# Designing a nanobody against an anti-sigma factor antagonist

The target is an anti-sigma factor antagonist from Planctomycetota, possibly one domain of it: MSDAFRIERHGDVAVVVPSSEVESLQWELIEEAADLVVAPISQMEVPMVVIDLSEVEFFGSVFLSLLLRTWKSVYQQGGTMVLCGVSQRARELLKLTALDTLWAIYETREEAMQVLQAD

The starting nanobody, numbered sequentially along the chain: EVQLVESGGGLVQAGESLRLSCAASGSISRIYFMGWYRQPPGKQREGVAAILLGDFTFYAESVKGRFAISKANAKNTVYLQMNSLRPEDTAVYYCKVEDLLGDYWGQGTQVTVSS

The predicted pose of the binder on its target:
């Protein structure tokens, strides 16, 4: 579980880097996974979060639920969450669920960081 | 502002059935998770069954084939049909609903299965 995510702090921005393990995330672990991701973000005053999906080719409804929980925590704290590095397959899922209208998606982590740091 | 009302728990004998229901009221936005958790006596809360975005259903291995989760979207209600109950199914059962605005938990309903 703890190997499924890496969280990097770059000033006021947290970059969450899921590994390919999230492609098979079991639903029974969703509460535990959420605690691992949300807890560090909840410690930030105004979280600015990049979800870097460059190591993930696809994901299912379990990981989508985790992304939604993470976004809600960020939003409730007055912050911003964006995605980057999203594969073609993952983009198709986001379009099917209309979540591509909820989250801004950038090609690279550097683009996403520039937008969040520009305020 | 959103309230979850659980019902259907009780005391039954092993092998019998119960049906739990959980109705959400208030201003509900786009639901993406409806599920049931349980906390057996002296144990950590564990997932039992869930319906996720896209209407995919999931079950704990210990309940597969015995329990069935379903929903009625027009009523914002999730159900758990629990068949072939065993003493180890004894727990407080909680429903959870997540939408784009919040996470909501029910108050819990006791299910007791005697041998």
């Amino acid at each position: 579980m703890s190997d499924a995510f890496r969280i990097e702090r770059h000033g006021d921005v947290a970059v969450v880097v899921p590994s390919s393990e999230v492609e098979s995330l079991q639903w029974e672990l969703i509460e535990e996974a959420a605690d691992l991701v949300v807890a560090p973000i909840s410690q930030m005053e105004v979280p600015m979060v990049v979800i870097d999906l460059s190591e993930v080719e696809f994901f299912g409804s379990v990981f989508l639920s985790l992304l939604l929980r993470t976004w809600k925590s960020v939003y409730q704290q007055g912050g911003t969450m964006v995605l980057c590095g999203v594969s073609q397959r993952a983009r198709e899922l986001l379009k099917l669920t209309a979540l591509d209208t909820l989250w801004a998606i950038y090609e690279t982590r550097e683009e996403a960081m520039q937008v969040l740091q520009a305020d | 502002e959103v309230q979850l009302v659980e019902s259907g728990g009780g005391l039954v004998q092993a092998g019998e059935s119960l049906r739990l229901s959980c109705a959400a009221s208030g201003s509900i936005s786009r639901i993406y998770f409806m599920g049931w958790y349980r906390q057996p006596p002296g144990k950590q809360r564990e997932g039992v069954a869930a319906i996720l975005l896209g209407d995919f259903t999931f079950y704990a291995e210990s309940v597969k084939g015995r329990f069935a989760i379903s929903k009625a979207n027009a009523k914002n209600t999730v159900y758990l049909q629990m068949n072939s109950l065993r003493p180890e199914d004894t727990a407080v059962y909680y429903c959870k609903v997540e939408d784009l605005l919040g996470d909501y938990w029910g108050q819990g309903t006791q299910v007791t299965v005697s041998s």

Every structure here, and every gain, loss or tie, is a computed estimate rather than a measurement.

## Round 1

Phe33→Leu/Leu53→Val/Leu100→Phe comes out far behind the starting design in the prediction. Originally, CDR2's Leu53 rests against target Thr97, CDR3's Leu100 grazes target Leu68, Trp71 and Lys72, and CDR1's Phe33 has no stable partner. The variant cannot be placed reliably, so no single mutation can be blamed.

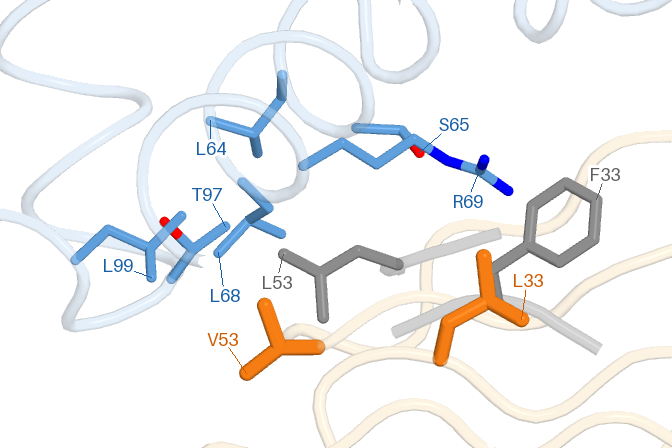
Leu53→Val and Phe33→Leu near target Ser65, Leu68 and Thr97, with old side chains gray, new ones orange and target residues blue. These views use one predicted model apiece and draw its polar contacts as dashes; the text follows the consensus of the predictions, so the two can differ.

## Round 2

Leu53→Pro/Phe56→Leu is expected to hurt badly. These CDR2 mutations replace the leucine against target Thr97 and a phenylalanine that skims target Ser61. With no trustworthy model of the new complex, contacts offer no explanation, and the starting design remains the current lead.

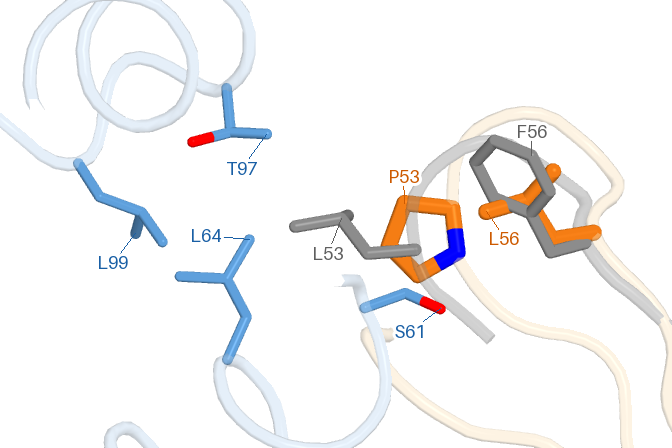
Leu53→Pro and Phe56→Leu laid onto the earlier pose, near target Ser61, Leu64 and Thr97.

## Round 3

Phe56→Leu/Phe58→Met/Leu100→Ala comes out ahead and becomes the current lead. Leu56 now nestles against target Leu93 and Thr97. Met58 keeps the phenylalanine's contacts with target Trp27 and Val62 while adding Ser61 and Ser65, and little Ala100 settles against target Trp71.

The binder's Phe33 and Tyr37 also meet target Trp27, although its Tyr32 loses a hydrogen bond to target Lys72. Aliphatic side chains may fit these helical surfaces better than rigid rings, but the three mutations share the credit.

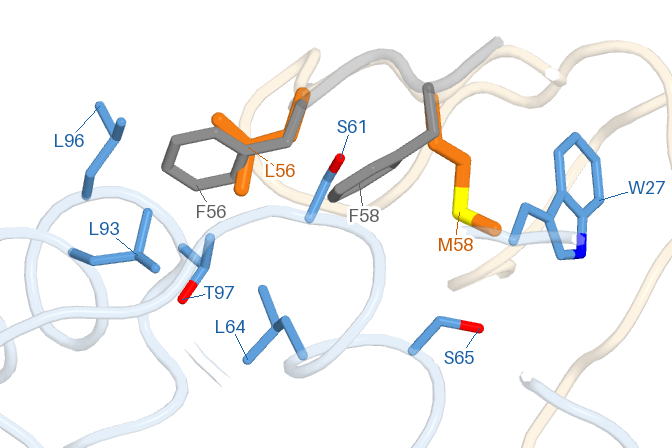
Phe58→Met and Phe56→Leu near target Trp27, Ser61, Leu93 and Thr97, with the old binder laid onto the new pose.

## Round 4

Arg30→Tyr is expected to help, and it joins the current lead. The CDR1 arginine only brushes target Thr97 and Ala98, whereas tyrosine lies against target Trp71, plausibly a good partner for an aromatic ring. The binder's Tyr32 also regains its hydrogen bond to target Lys72, and framework Tyr37 forms one with target Arg69.

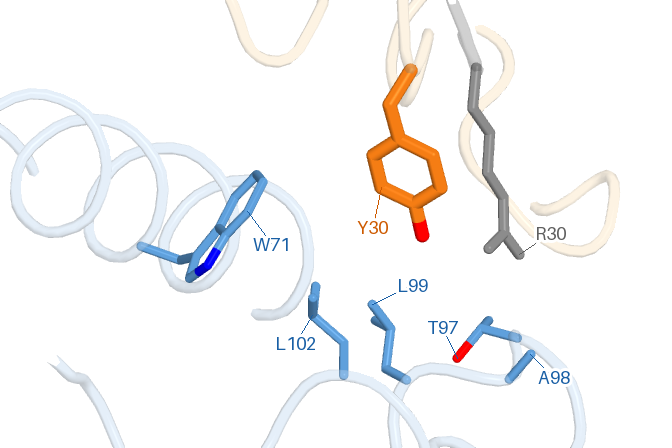
Arg30→Tyr near target Trp71, Thr97 and Ala98.

## Round 5

With Tyr30→Ile/Asp103→Glu, the design falls behind in the prediction. Ile30 fails to hold the contact with target Trp71, and the longer Glu103 in CDR3 gives up the aspartate's salt bridge to target Lys72. The binder's Glu98 picks up that lysine, but its Leu53 slips off target Leu68 and Thr97. Either mutation could be responsible.

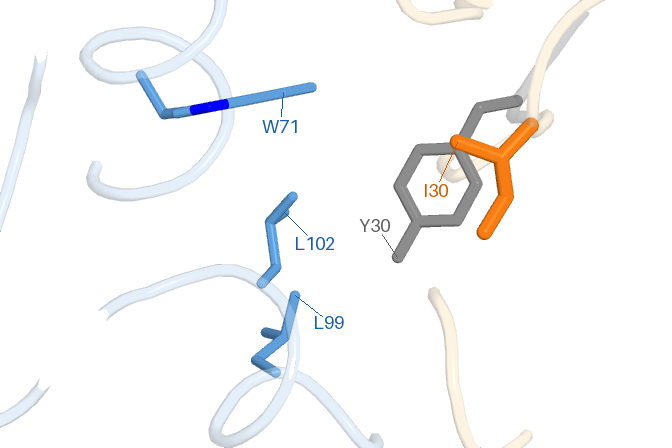
Tyr30→Ile near target Trp71, Leu99 and Leu102.

## Round 6

A large predicted setback follows Leu56→Thr/Tyr59→Leu. Leu56 covers target Leu93 and Thr97 in the current lead, while Tyr59 hardly reaches target Trp27. A shorter, more polar threonine may cover that patch poorly, though the variant's placement is too uncertain to tell.

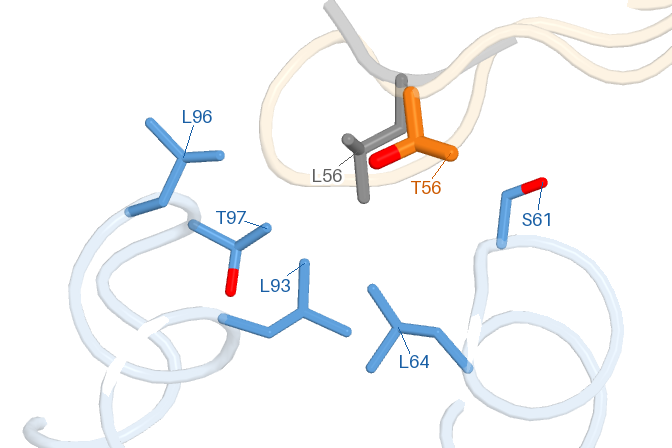
Leu56→Thr laid onto the earlier pose, near target Leu93, Leu96 and Thr97.

## Round 7

The CDR1 trio Tyr30→Arg/Tyr32→His/Phe33→Leu comes out far behind. Arg30 loses target Trp71. Where Tyr32 leans on target Leu68 and hydrogen-bonds to Lys72, the smaller histidine only skims Leu68 and Trp71. Leu33 still reaches target Trp27, but the binder's Leu56 and Ala100 lose their packing, suggesting that the disturbance spreads across all three loops.

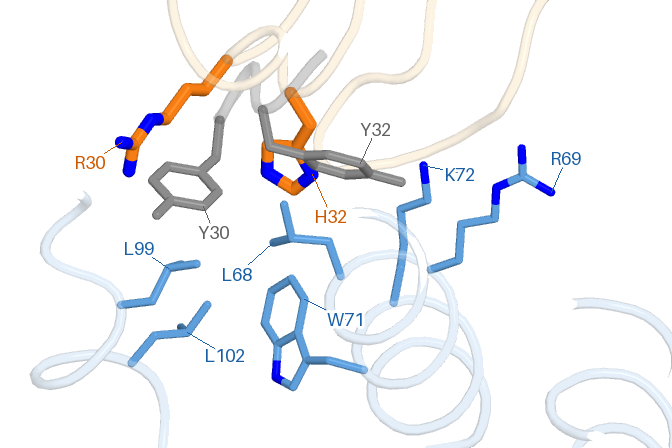
Tyr32→His and Tyr30→Arg near target Leu68, Trp71 and Lys72.

## Round 8

On its own, Thr57→Ile is expected to hurt severely. This CDR2 threonine hydrogen-bonds through its backbone to target Ser61, a residue the isoleucine merely grazes. The binder's Leu56 also leaves target Leu93 and Thr97, and its Ala100 leaves target Trp71. Since the lost bond uses the backbone, the effect is probably indirect, perhaps a shift in the loop's shape or seating.

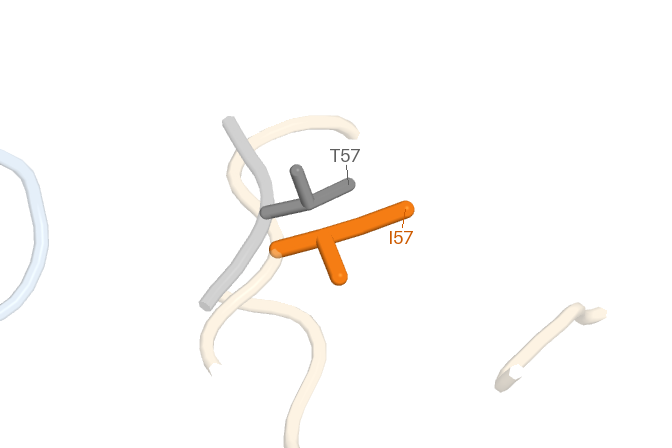
Thr57→Ile, with no target residue close enough to be drawn.

## Round 9

The prediction puts Leu52→Asn/Leu53→Gln/Leu56→Tyr far behind the current lead. The three CDR2 leucines cover a largely nonpolar stretch of the target: Leu52 meets Leu64 and Ser65, Leu53 meets Leu68, Thr97 and Leu99, and Leu56 meets Leu93 and Thr97. Two polar amides and a bulky ring probably suit it poorly, but no dependable complex emerges to show how.

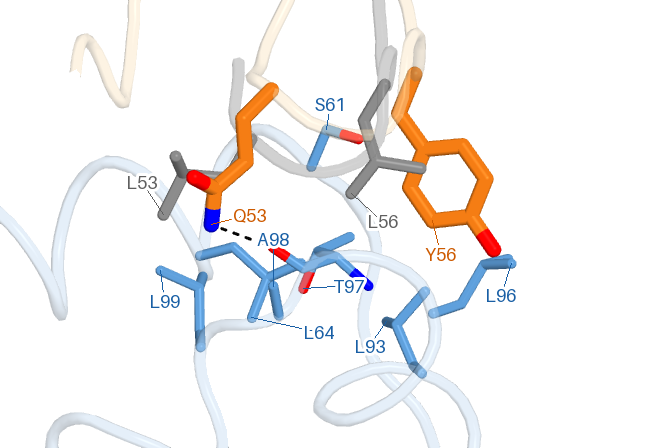
Leu56→Tyr and Leu53→Gln near target Leu93, Thr97 and Leu99.

## Round 10

Tyr32→Trp/Gly102→Asp is expected to hurt. Tryptophan keeps target Leu68 and Lys72 and adds Trp71, but drops the tyrosine's hydrogen bond. In CDR3, Asp102 preserves the glycine's backbone bond to target Lys72 without adding a salt bridge. The binder's Leu56 and Ala100 lose their packing, so added bulk may be nudging the nanobody out of place.

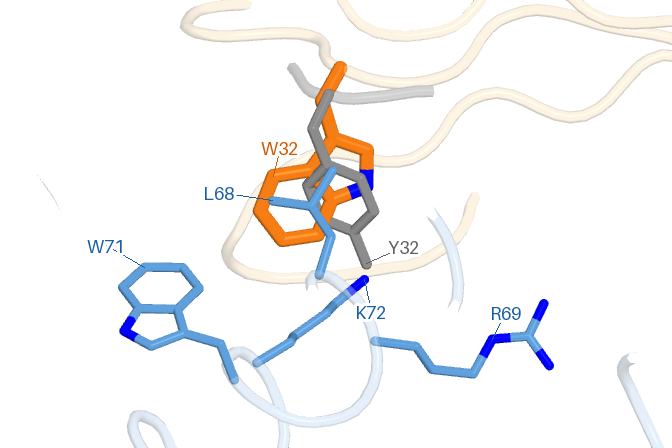
Tyr32→Trp near target Leu68, Trp71 and Lys72.

## Round 11

Tyr32→Glu/Leu101→His/Asp103→Glu lands far behind in the prediction. In the current lead, Tyr32 and Asp103 both hold target Lys72, while Leu101's backbone bonds to target Gln76. An acid near lysine sounds attractive, but glutamate is a poor substitute for a ring against target Leu68. That reading is tentative, because the variant finds no convincing position.

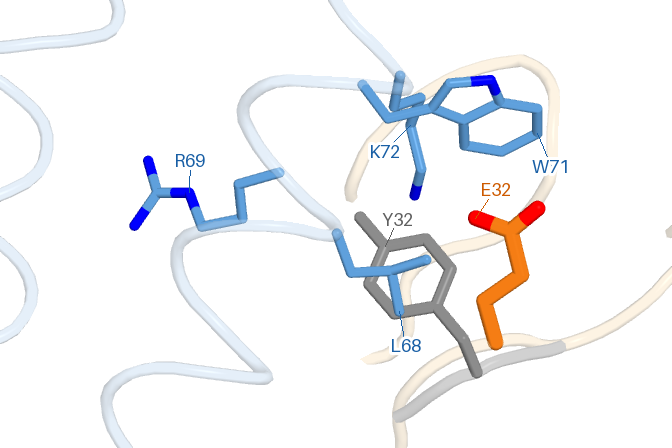
Tyr32→Glu near target Leu68, Arg69 and Lys72.

## Round 12

Leu53→Pro/Asp55→Asn is expected to help, and both mutations carry forward. Pro53 keeps target Leu68 but releases Thr97 and Leu99, and CDR2 position 55 has no lasting contact before or after. The binder's Leu52 trades target Leu64 for Ser61, and its Tyr32 loses the hydrogen bond to target Lys72.

These contacts do not explain the gain, which might reflect a stiffer loop or the removed charge. Pro53 also appears in round 2, so its effect seems to depend on the surrounding sequence.

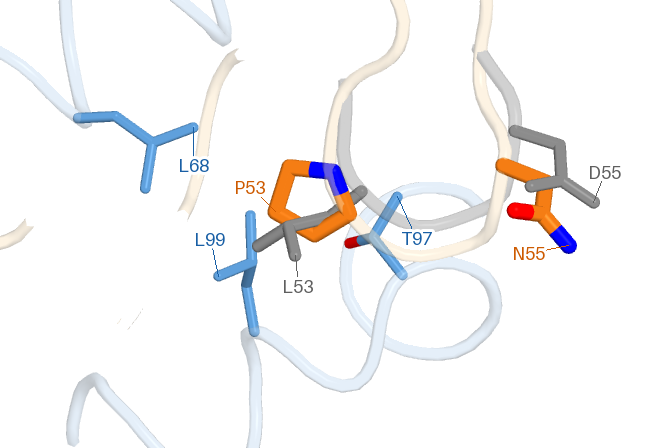
Leu53→Pro and Asp55→Asn, with target Leu68, Thr97 and Leu99.

## Round 13

For Tyr32→His/Phe33→Leu/Ala100→Ser, the predicted loss is large. His32 abandons target Leu68, Trp71 and Lys72, and Leu33 leaves target Trp27. Ser100 retains target Trp71 but loses the alanine's contact with Tyr75 and its backbone bond to Gln76. The binder's Tyr30 also parts from target Trp71, and its Glu98 from target Arg69. As in round 7, shrinking the CDR1 aromatics may undermine their neighbors.

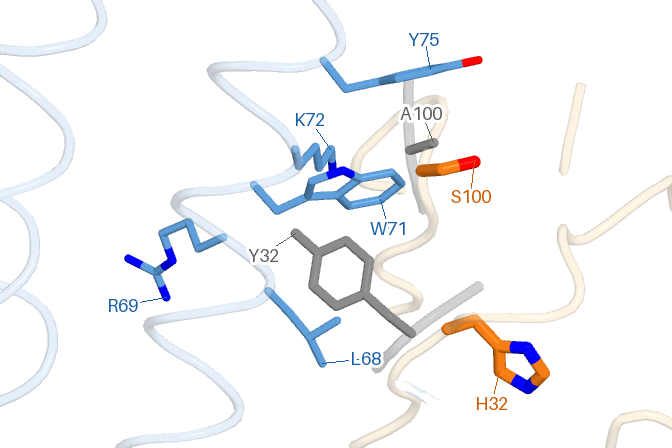
Ala100→Ser and Tyr32→His near target Leu68, Trp71, Lys72 and Tyr75.

## Round 14

The single mutation Phe33→Val comes out behind. Phenylalanine reaches target Trp27, whereas the short valine only brushes target Leu68. The binder's Tyr30 loses target Trp71, and its Tyr32 loses target Leu68 and Lys72. This suggests that the ring at position 33 helps seat the rest of CDR1.

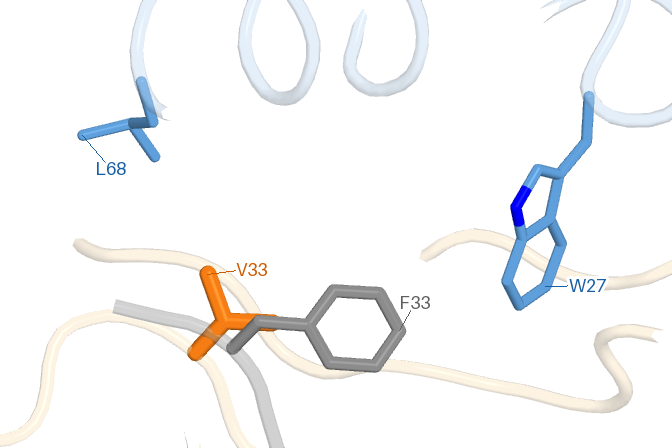
Phe33→Val near target Trp27 and Leu68.

## Round 15

Pro53→Leu/Ala100→Leu comes out about even, so the current lead stays. Leu53 recovers target Thr97 and Leu99, and Leu100 adds target Lys72 to the alanine's contacts with Trp71, Tyr75 and Gln76. Touching more of the target brings no clear predicted benefit here. Both positions may tolerate either residue, or the two effects may cancel.

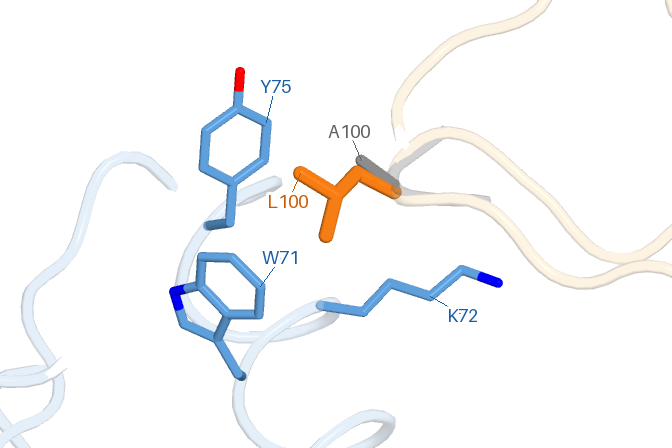
Ala100→Leu near target Trp71, Lys72 and Tyr75.

## Round 16

Ile28→Leu/Tyr59→Leu comes out ahead in the prediction and is kept. CDR1 position 28 has no stable partner either way, and Leu59 only skims target Trp27, as the tyrosine does. The binder's Met58 regains target Ser65, but contacts otherwise say little about the gain. Leu59's presence here makes Thr56 the likelier problem in round 6.

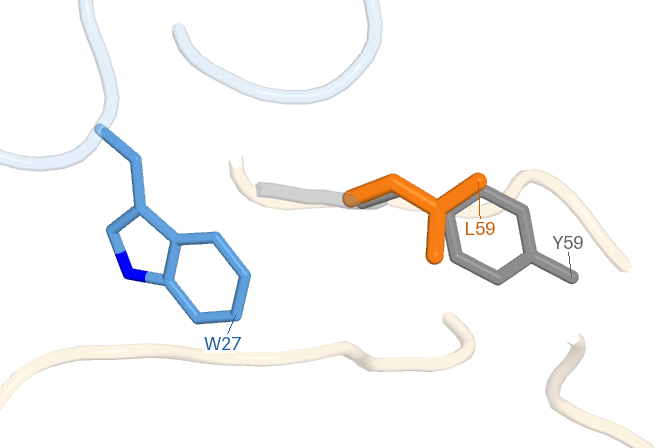
Tyr59→Leu beside target Trp27.

## The best design

The round 16 design is the best overall, with a confidently modelled interface and a predicted standing far ahead of the start. It carries Ile28→Leu/Arg30→Tyr/Leu53→Pro/Asp55→Asn/Phe56→Leu/Phe58→Met/Tyr59→Leu/Leu100→Ala.

Its sequence: EVQLVESGGGLVQAGESLRLSCAASGSLSYIYFMGWYRQPPGKQREGVAAILPGNLTMLAESVKGRFAISKANAKNTVYLQMNSLRPEDTAVYYCKVEDALGDYWGQGTQVTVSS

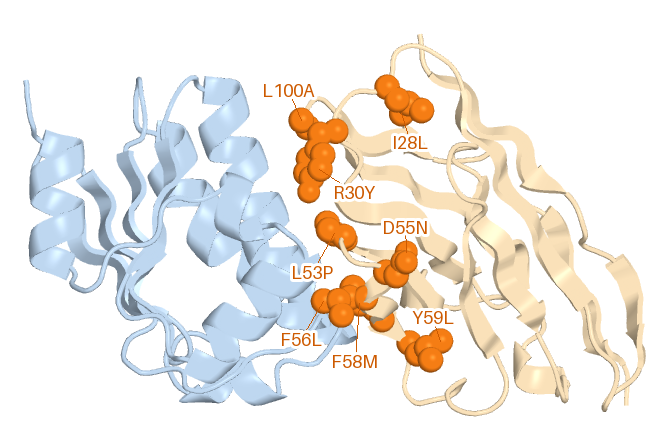
The final complex, with the target pale blue, the binder pale orange and side chains that differ from the start as orange spheres.

## What this target wants

The predictions favor aromatic rings in CDR1: Tyr30 against target Trp71, Tyr32 against target Leu68 and Lys72, and Phe33 against target Trp27, which the binder's Tyr37 and Ala50 also meet.

In CDR2, they favor nonpolar, nonaromatic side chains: Leu52 at target Ser61 and Ser65, proline or leucine at position 53 over target Leu68, Leu56 at target Leu93 and Thr97, and Met58 reaching target Trp27 and Val62. Thr57 is best kept, along with its backbone bond to target Ser61.

In CDR3, the favored designs pair Glu98 with target Arg69 and Asp103 with target Lys72, and keep backbone bonds to target Lys72 and Gln76. Alanine or leucine at position 100 covers target Trp71 and Tyr75.

The predictions disfavor isoleucine at binder position 57 and valine at 33. With less certainty, since these mutations come in groups, they also discourage replacing Tyr32, making the CDR2 leucines polar and lengthening Asp103 to glutamate.